# Two Helices on a Charged Strand Face: Designing a Minibinder for a Phage Tail Protein

## The problem the site poses

The target is a phage tail protein from Planctomycetaceae, possibly one domain of it. Its site mixes two chemistries. Arginines R61, R112, R141 and R143 lie on strands close to the acids D114, E115, E117 and E139, so a charged binder side chain may meet a partner or a repelling neighbor. Around them are aromatic and greasy surfaces: W47, Y50, W57, L59, Y110 and V147. The binder is a 63-residue minibinder that lays two helices and a connecting loop across this face. How should charge and bulk be placed?

In this document, structures and binding effects alike are inferred by computation; none has been observed in an experiment.

Target sequence: MKQLAISSSLMSYWRDEVVVDLPTIYPGMRLDTSSLPGWLEWRTEFWKPYAQRSGQWELQRLSVEVHVYAKGLDTGPVLQRLIDGVLPVLTRKTIEVHDYEQSGTPLLGYVRLDEPEVRELSREELNRSGSTLRHALIEWRGRAQEVT

Starting binder, the first reference: NLWDKMSKKEREKAVKVAIEKADEKVFELGVSDRADEKLYDELFKKYASMYLEEYLKKLEAAQ

Co-folded model of the target and the binder:
């Protein structure tokens, strides 16, 4: 199953389902964040399972990382509310994989995503204007399965 | 066999059910993908095959 179809389907699902009123930065996108109270950054990674052979269950392993950024004097509660708002979007979801390069955007299979890992990344204060930048990383792992 | 006779949509649904049940089963067993990726995948494939077969048997019985 094409990694492009998996990545595009996951991003499409995220765009449709995310409810926080903040922009998401995707790979290759440029966005001026200087005036934003916060934003999200999207990344995916792919790798092969330990033991892979031809058969009924040929899995593509992947992760989705969402970086959550919040600015302001009281960023702790704001950051946690953002995390709480985005966690349900992908947690334990089964997401359709479509080929957007083909007419009719055929269904190729599914991604199943698991429970996330959430880490708040500690940082020194980054400016002297009384603003701080807070940062959390949310990672979902999962598997893509083609339907043949 | 029933799989070979199924429509594309019927196969898609059967696979979706199988992978969801397999993932939930491996989670219930307390096996963490982050702690042991190899064991997780082995169990997932085992249960996905089992749940797919179970789903197909239920479809045959309903005819």
């Amino acid at each position: 199953m094409k990694q492009l179809a998996i990545s595009s389907s996951l991003m499409s699902y995220w765009r449709d389902e995310v409810v926080v009123d903040l922009p998401t930065i995707y790979p290759g996108m440029r966005l001026d964040t200087s005036s934003l109270p916060g934003w999200l950054e999207w990344r995916t990674e792919f790798w092969k399972p330990y033991a892979q052979r031809s058969g009924q269950w040929e899995l593509q392993r992947l992760s989705v990382e969402v970086h959550v950024y919040a600015k302001g004097l009281d960023t702790g509660p704001v950051l946690q509310r953002l995390i709480d708002g985005v966690l349900p979007v992908l947690t334990r979801k089964t997401i359709e994989v479509h080929d957007y390069e083909q007419s009719g955007t055929p269904l190729l299979g599914y991604v199943r995503l698991d429970e996330p890992e959430v880490r708040e990344l500690s940082r020194e204060e980054l400016n002297r204007s009384g603003s701080t930048l807070r940062h959390a990383l949310i990672e979902w792992r999962g598997r893509a399965q083609e339907v043949t | 066999n029933l799989w070979d006779k199924m429509s594309k949509k019927e196969r898609e649904k059967a696979v979706k059910v199988a992978i969801e049940k397999a993932d939930e089963k491996v989670f219930e067993l307390g096996v963490s993908d982050r702690a042991d990726e190899k064991l997780y995948d082995e169990l997932f494939k085992k249960y996905a095959s089992m749940y797919l077969e179970e789903y197909l048997k239920k479809l045959e019985a309903a005819q």

## I19->T + E37->Y + A48->I

Three binder positions change. On helix 1, I19 rests against target W57 and Y110. On helix 2, E37 hydrogen-bonds to W47 and forms a salt bridge with R61, while A48 sits against W57.

The mutant is strongly disfavored by the calculation, and the reference stays. The model gives no reliable placement for the new side chains, so contacts cannot explain the result. One possibility is that tyrosine's lack of negative charge costs the pairing with R61.

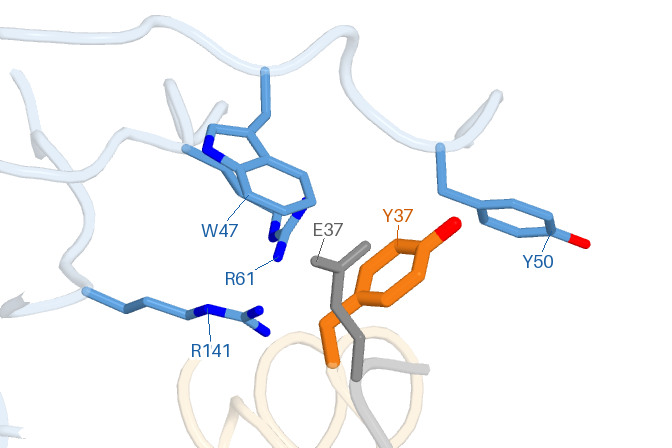
Close-up of E37->Y near target residues W47, Y50, R61 and R141, with the old side chain gray, the new one orange and the target blue. Dashes in these pictures mark polar contacts in a single prediction; some don't hold up in repeat predictions, and the text doesn't count them.

## E12->Q + K16->E + E20->R

All three mutations lie on helix 1. E12 touches L107 and V147, and its backbone hydrogen-bonds to Y110. K16 lies on T94 and Y110, and E20 hydrogen-bonds to T94.

Predicted affinity is much lower, so the reference is kept. Q12 retains its contacts and adds a side-chain hydrogen bond to the backbone of L107, and E16 still covers T94 and Y110. R20, however, only grazes T94 and R112. The likely weak point is R20, which loses the T94 bond and brings positive charge toward an arginine.

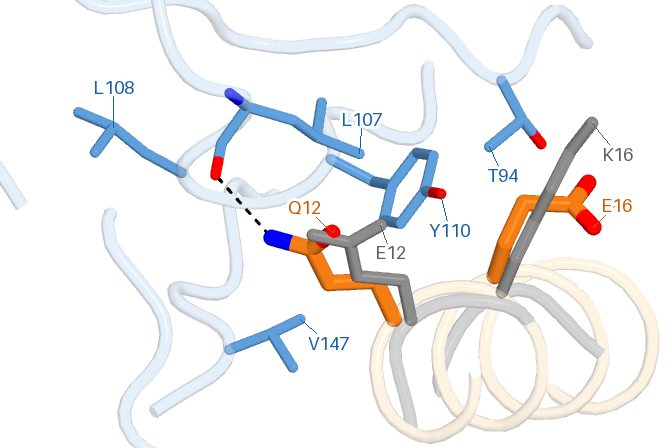
Close-up of E12->Q and K16->E near target residues T94, L107, L108, Y110 and V147.

## K13->E + F27->R + L52->F

K13, on helix 1, has only a faint contact with Y110. F27, farther along that helix, lies against E115, and L52 on helix 2 covers W57.

This mutant is expected to help, by a clear margin, and becomes the new reference. E13 touches Y110 as lightly as K13 did. R27 forms a salt bridge with D114 and lies along R92, although R92 and R112 are like-charged neighbors. F52 reaches Q56 as well as W57. A plausible reason is that R27 gains an acidic partner, but the three mutations are not separated.

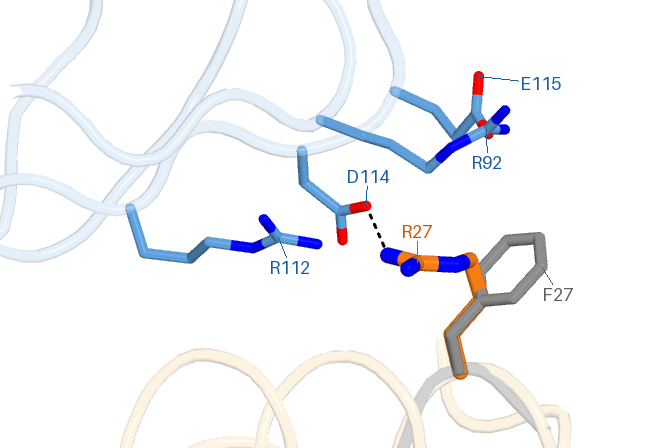
Close-up of F27->R near target residues R92, R112, D114 and E115.

## R11->L + E20->K + F52->L

R11 lightly touches V147 and T148 from helix 1. E20 holds its hydrogen bond to T94, and F52 covers Q56 and W57.

Predicted binding is greatly reduced, and the reference does not change. No dependable pose emerges, so the cause stays open. Restoring leucine at 52 would give up aromatic surface beside W57, but the other two mutations may matter as much.

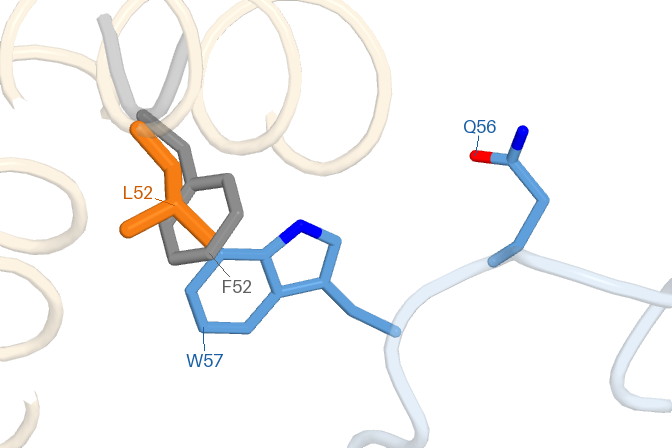
Close-up of F52->L near target residues Q56 and W57.

## R11->Q + K38->E

R11 again makes only light contact with V147 and T148. K38, on helix 2, has no lasting contact in the reference.

The calculation disfavors this pair, though less severely than the last mutant, and the reference remains. Q11 finds no stable partner, and E38 only brushes Y50 and A51. The whole binder shifts: W3 moves onto W57, E12 onto V147, and D36 pairs with R143, while A18 and I19 leave W57 and R27 leaves R92. The lost helix 1 contacts may outweigh the new ones.

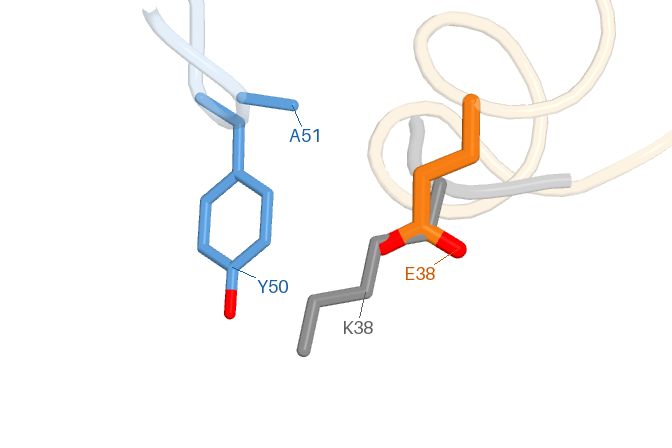
Close-up of K38->E near target residues Y50 and A51, with the old binder laid onto the new pose.

## R27->K + D41->T + A48->V

R27 pairs with D114 and lies along R92. D41, on helix 2, touches L59 and forms salt bridges with R61 and R143. A48 sits against W57.

This mutant is expected to hurt badly, so the reference carries on. K27 preserves the D114 salt bridge and the R92 contact. T41 touches Y50 and hydrogen-bonds to R143, but V48 has no steady contact, and A18 and I19 also lose W57. The neutral threonine cannot replace aspartate's charge pairing with two arginines, a likely part of the cost.

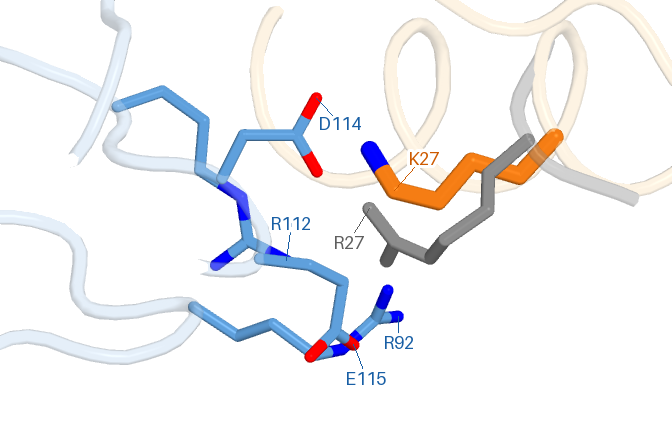
Close-up of R27->K near target residues R92, R112, D114 and E115.

## V15->Y + D23->M + D33->N

V15 touches V147 from helix 1. D23 forms a salt bridge with R112 despite nearby D114, and D33, in the loop, pairs with R143.

Predicted affinity is lower, and the reference holds. Y15 gains much contact, reaching Q56, W57, Q145 and V147 and hydrogen-bonding to T148. M23 lies on R112 and D114, and N33 on R141, but neither keeps a salt bridge. Removing two negative charges from an arginine-rich area probably offsets what Y15 gains.

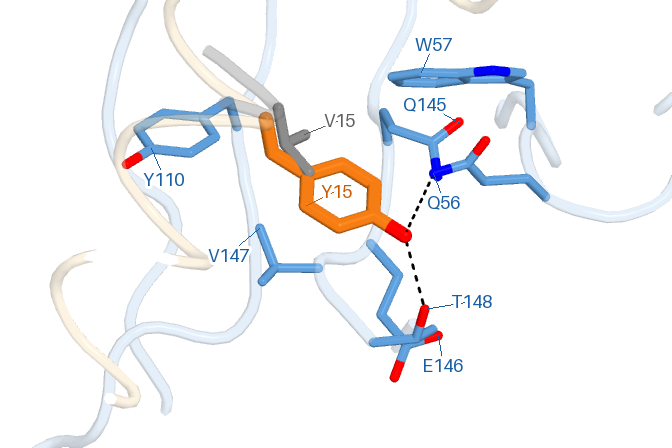
Close-up of V15->Y near target residues Q56, W57, Y110, Q145, E146, V147 and T148.

## R11->K + R34->P

R11 is the light contact at V147 and T148. R34, in the loop, does far more: it forms salt bridges with E117 and E139, and its side chain hydrogen-bonds to the backbone of E139, all beside like-charged R141.

Predicted binding is reduced, and the reference stands. K11 still grazes V147, whereas P34 keeps only contact with E117. Proline's side chain has no charge to offer two glutamates, which is the likeliest reason.

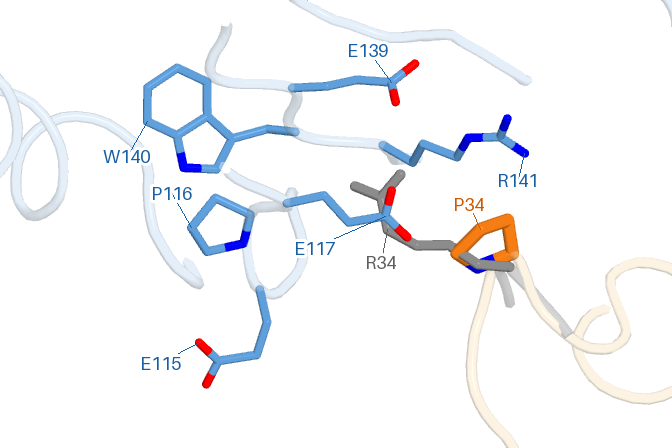
Close-up of R34->P near target residues E115, P116, E117, E139, W140 and R141.

## E13->K + K16->I

E13 faintly touches Y110, and its neighbor on helix 1, K16, covers T94 and Y110.

The mutant is strongly disfavored by the calculation and is not carried forward. K13 has no lasting contact, and I16 keeps Y110 but loses T94. V15 reaches Y110, and F44 reaches W57 and Q145, yet A18 and I19 leave W57 and E12 loses its backbone bond to Y110. These scattered losses fit the result without proving which mutation causes it.

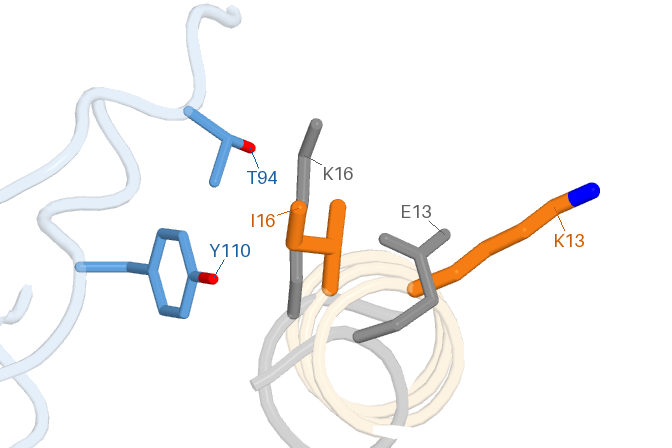
Close-up of K16->I and E13->K near target residues T94 and Y110.

## R34->M + K45->D

R34 bridges E117 and E139 from the loop. K45, on helix 2, lies against L59.

Predicted affinity falls sharply, leaving the reference in place. The binder shifts; M34 ends up on Y50, while D45 pairs with R53 but leaves L59. A18 and I19 lose W57, and R27 loses R92. Methionine cannot form salt bridges with the glutamates, and the new D45 pairing does not appear to compensate.

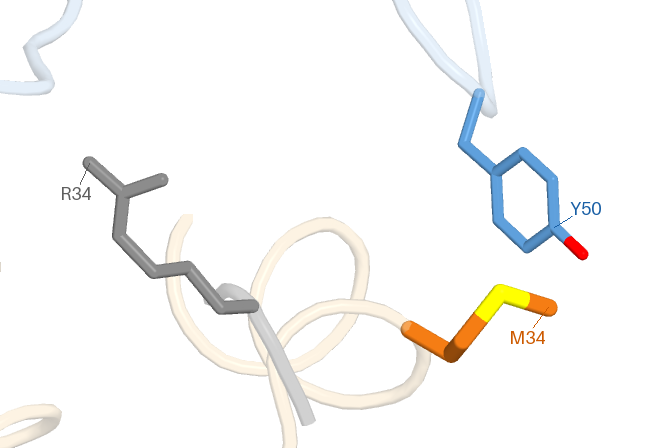
Close-up of R34->M near target residue Y50, with the old binder laid onto the new pose.

## D33->M + D41->G

Two acids are replaced. D33 pairs with R143 from the loop, and D41 pairs with R61 and R143 from helix 2 while touching L59.

The calculation predicts a large loss, and the reference is retained. M33 spreads over R141, G142 and R143, but G41 has no steady contact, and E37 loses its hydrogen bond to W47. Both acidic partners for the arginines are gone, and added contact at M33 does not restore that charge.

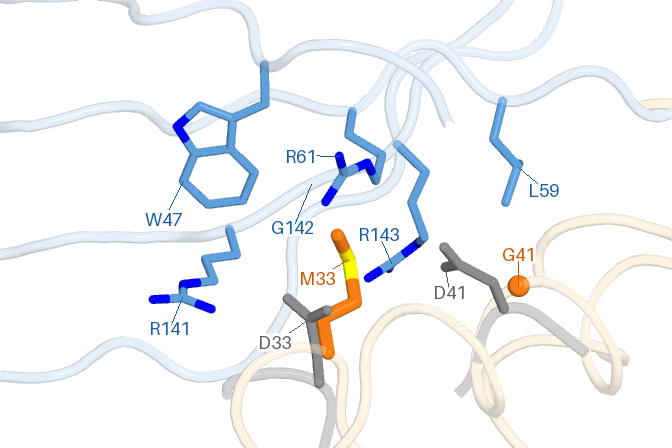
Close-up of D33->M and D41->G near target residues W47, L59, R61, R141, G142 and R143.

## K16->I + R34->K + F52->R

K16 covers T94 and Y110, R34 pairs with E117 and E139, and F52 lies against Q56 and W57.

Predicted binding is far weaker, so the reference stays. I16 keeps only Y110. The binder shifts, K34 lands on Y50 instead of the glutamates, and R52 finds no steady partner. New salt bridges from E20 to R112 and D36 to R143 do not rescue the prediction. Swapping aromatic F52 for a charged side chain probably suits W57 poorly, though three mutations share the loss.

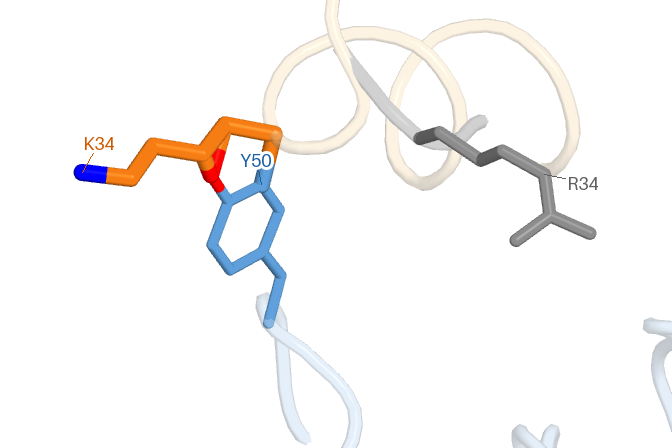
Close-up of R34->K near target residue Y50, with the old binder laid onto the new pose.

## R11->Q + I19->L

R11 lightly touches V147 and T148. I19, in this reference, contacts W57, Y110, R112 and Q145.

Predicted affinity is clearly higher, and this mutant becomes the reference. Q11 still grazes V147. L19 keeps Y110 and Q145 but gives up W57 and R112. Elsewhere, W3 and E12 reach V147, and D41's side chain hydrogen-bonds to the backbone of Y50, while E12's backbone bond to Y110 and S49's bond to W57 disappear. The contacts do not clearly explain the gain.

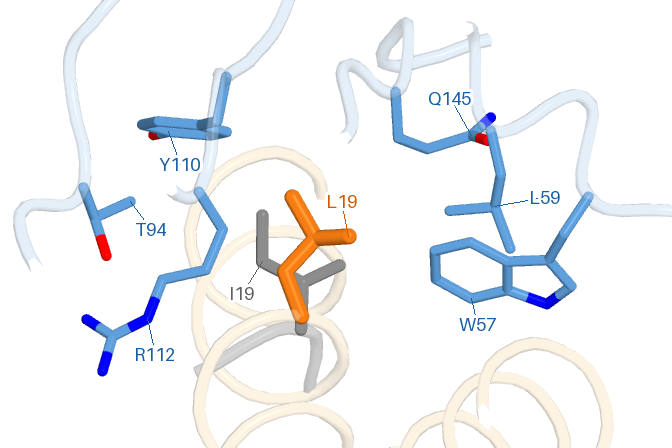
Close-up of I19->L near target residues W57, L59, T94, Y110, R112 and Q145.

## E37->D + D41->I

E37 hydrogen-bonds to W47 and pairs with R61. D41 touches P49 and Y50, hydrogen-bonds to the backbone of Y50 and also pairs with R61.

The pair is expected to hurt, and the reference is unchanged. D37 keeps the R61 salt bridge but loses W47, perhaps because its side chain is shorter. I41 lies on Y50, R61 and R143 without any polar bond. D33 also loses its pairing with R61.

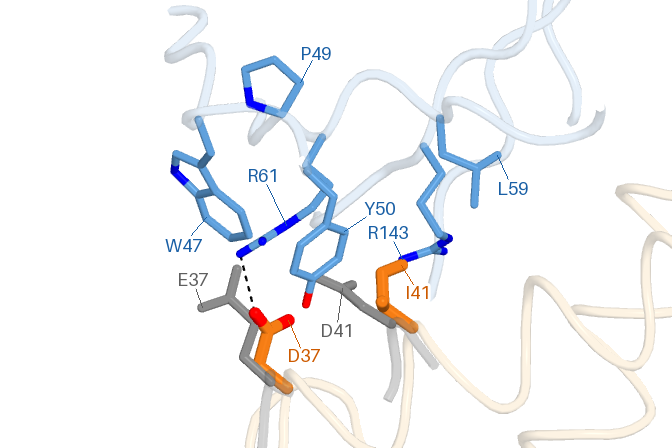
Close-up of D41->I and E37->D near target residues W47, P49, Y50, L59, R61 and R143.

## K16->H + L19->W + R34->K

K16 covers T94 and Y110, L19 rests on Y110 and Q145, and R34 holds its glutamate pairings.

This mutant is heavily disfavored by the calculation, and the reference persists. The model settles on no trustworthy pose, so no contact can be blamed. Tryptophan's much larger bulk at 19 may be hard to accommodate, but that remains a guess.

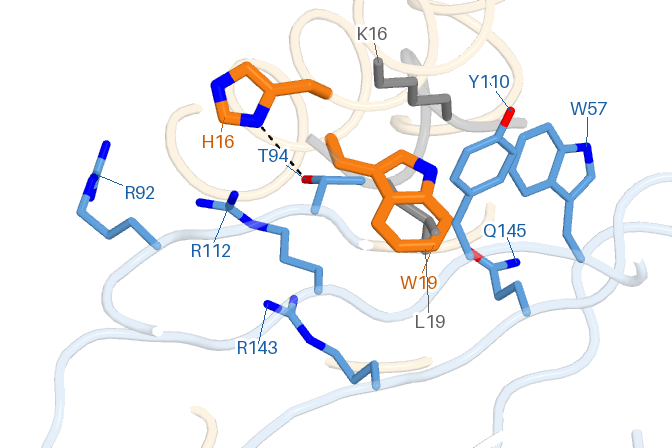
Close-up of L19->W and K16->H near target residues W57, R92, T94, Y110, R112, R143 and Q145.

## D23->F + D41->N + A48->L

D23 pairs with R112, D41 pairs with R61 and bonds to the backbone of Y50, and A48 lies against W57.

Predicted binding is reduced, and the reference is kept. F23 covers R112, L113, D114, G142 and R143, and L48 stays on W57. N41 merely brushes A51, R53 and L59. The binder shifts, with E20 now pairing with R112. Losing negative charge at both 23 and 41 is a reasonable explanation, despite F23's broader contact.

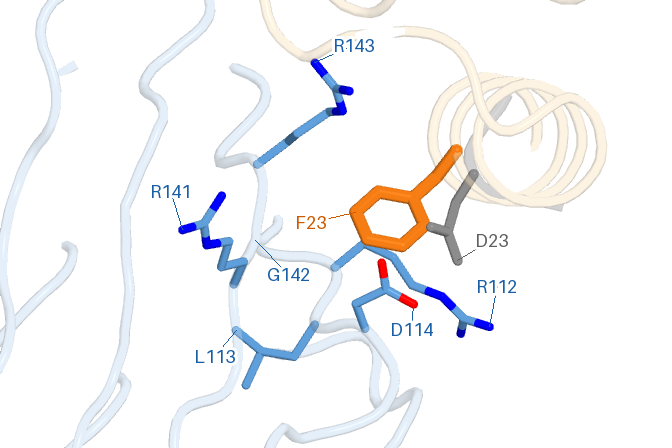
Close-up of D23->F near target residues R112, L113, D114, R141, G142 and R143.

## D33->Y + E37->W

D33 now forms salt bridges with R61 and R141, while E37 hydrogen-bonds to W47 and pairs with R61.

Predicted affinity is much lower, and the reference does not move. Y33 hydrogen-bonds to R61 and lies on R141 and R143; W37 covers Y50 and R61. Neither aromatic supplies the lost negative charge, and R34 also loses its links to E139.

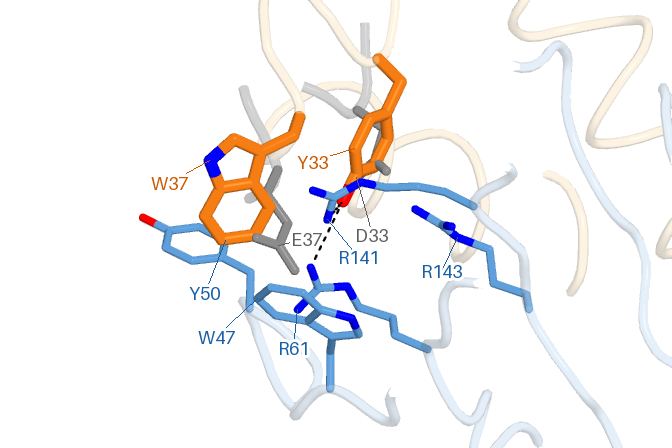
Close-up of D33->Y and E37->W near target residues W47, Y50, R61, R141 and R143.

## The best design

The best design by prediction is the reference set by R11->Q + I19->L. Relative to the start, it carries R11->Q, K13->E, I19->L, F27->R and L52->F, and its predicted affinity is far higher.

Final binder: NLWDKMSKKEQEEAVKVALEKADEKVRELGVSDRADEKLYDELFKKYASMYFEEYLKKLEAAQ

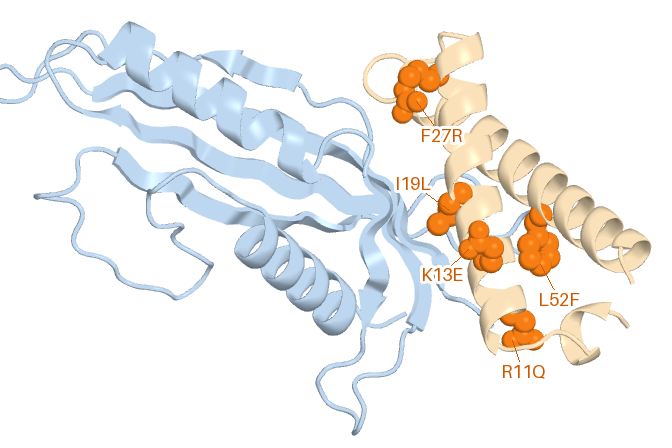
The whole final complex, with the target pale blue, the binder pale orange and the side chains that differ from the start shown as orange spheres.

## What this target wants from a binder

The predictions favor acids facing the target's arginines: D23 toward R112, D33 toward R61 and R141, and E37 and D41 toward R61. Every neutral replacement tried at these positions belongs to a disfavored mutant, even when it touches more surface. At 37, the shorter aspartate also appears in a disfavored mutant, although it keeps its charge.

The opposite charge suits the acidic patch. R34 serves E117 and E139, and proline, methionine and lysine all accompany losses there. R27 pairs with D114; lysine preserves that contact, so its value relative to arginine is unresolved. E20, beside T94 and R112, is best left acidic, since both basic replacements come with large predicted losses.

Around W57 and Y110, the predictions favor a fitted greasy surface: leucine at 19, phenylalanine at 52 and small alanine at 48. Threonine and tryptophan at 19, and larger aliphatic side chains at 48, appear only in disfavored mutants. K16 is also best kept, though why is unclear.

Because every mutant combines mutations, these are lessons about patterns, not proof for single residues. The safest reading is to match charges first, fit greasy contacts second, and distrust added contact that costs a salt bridge.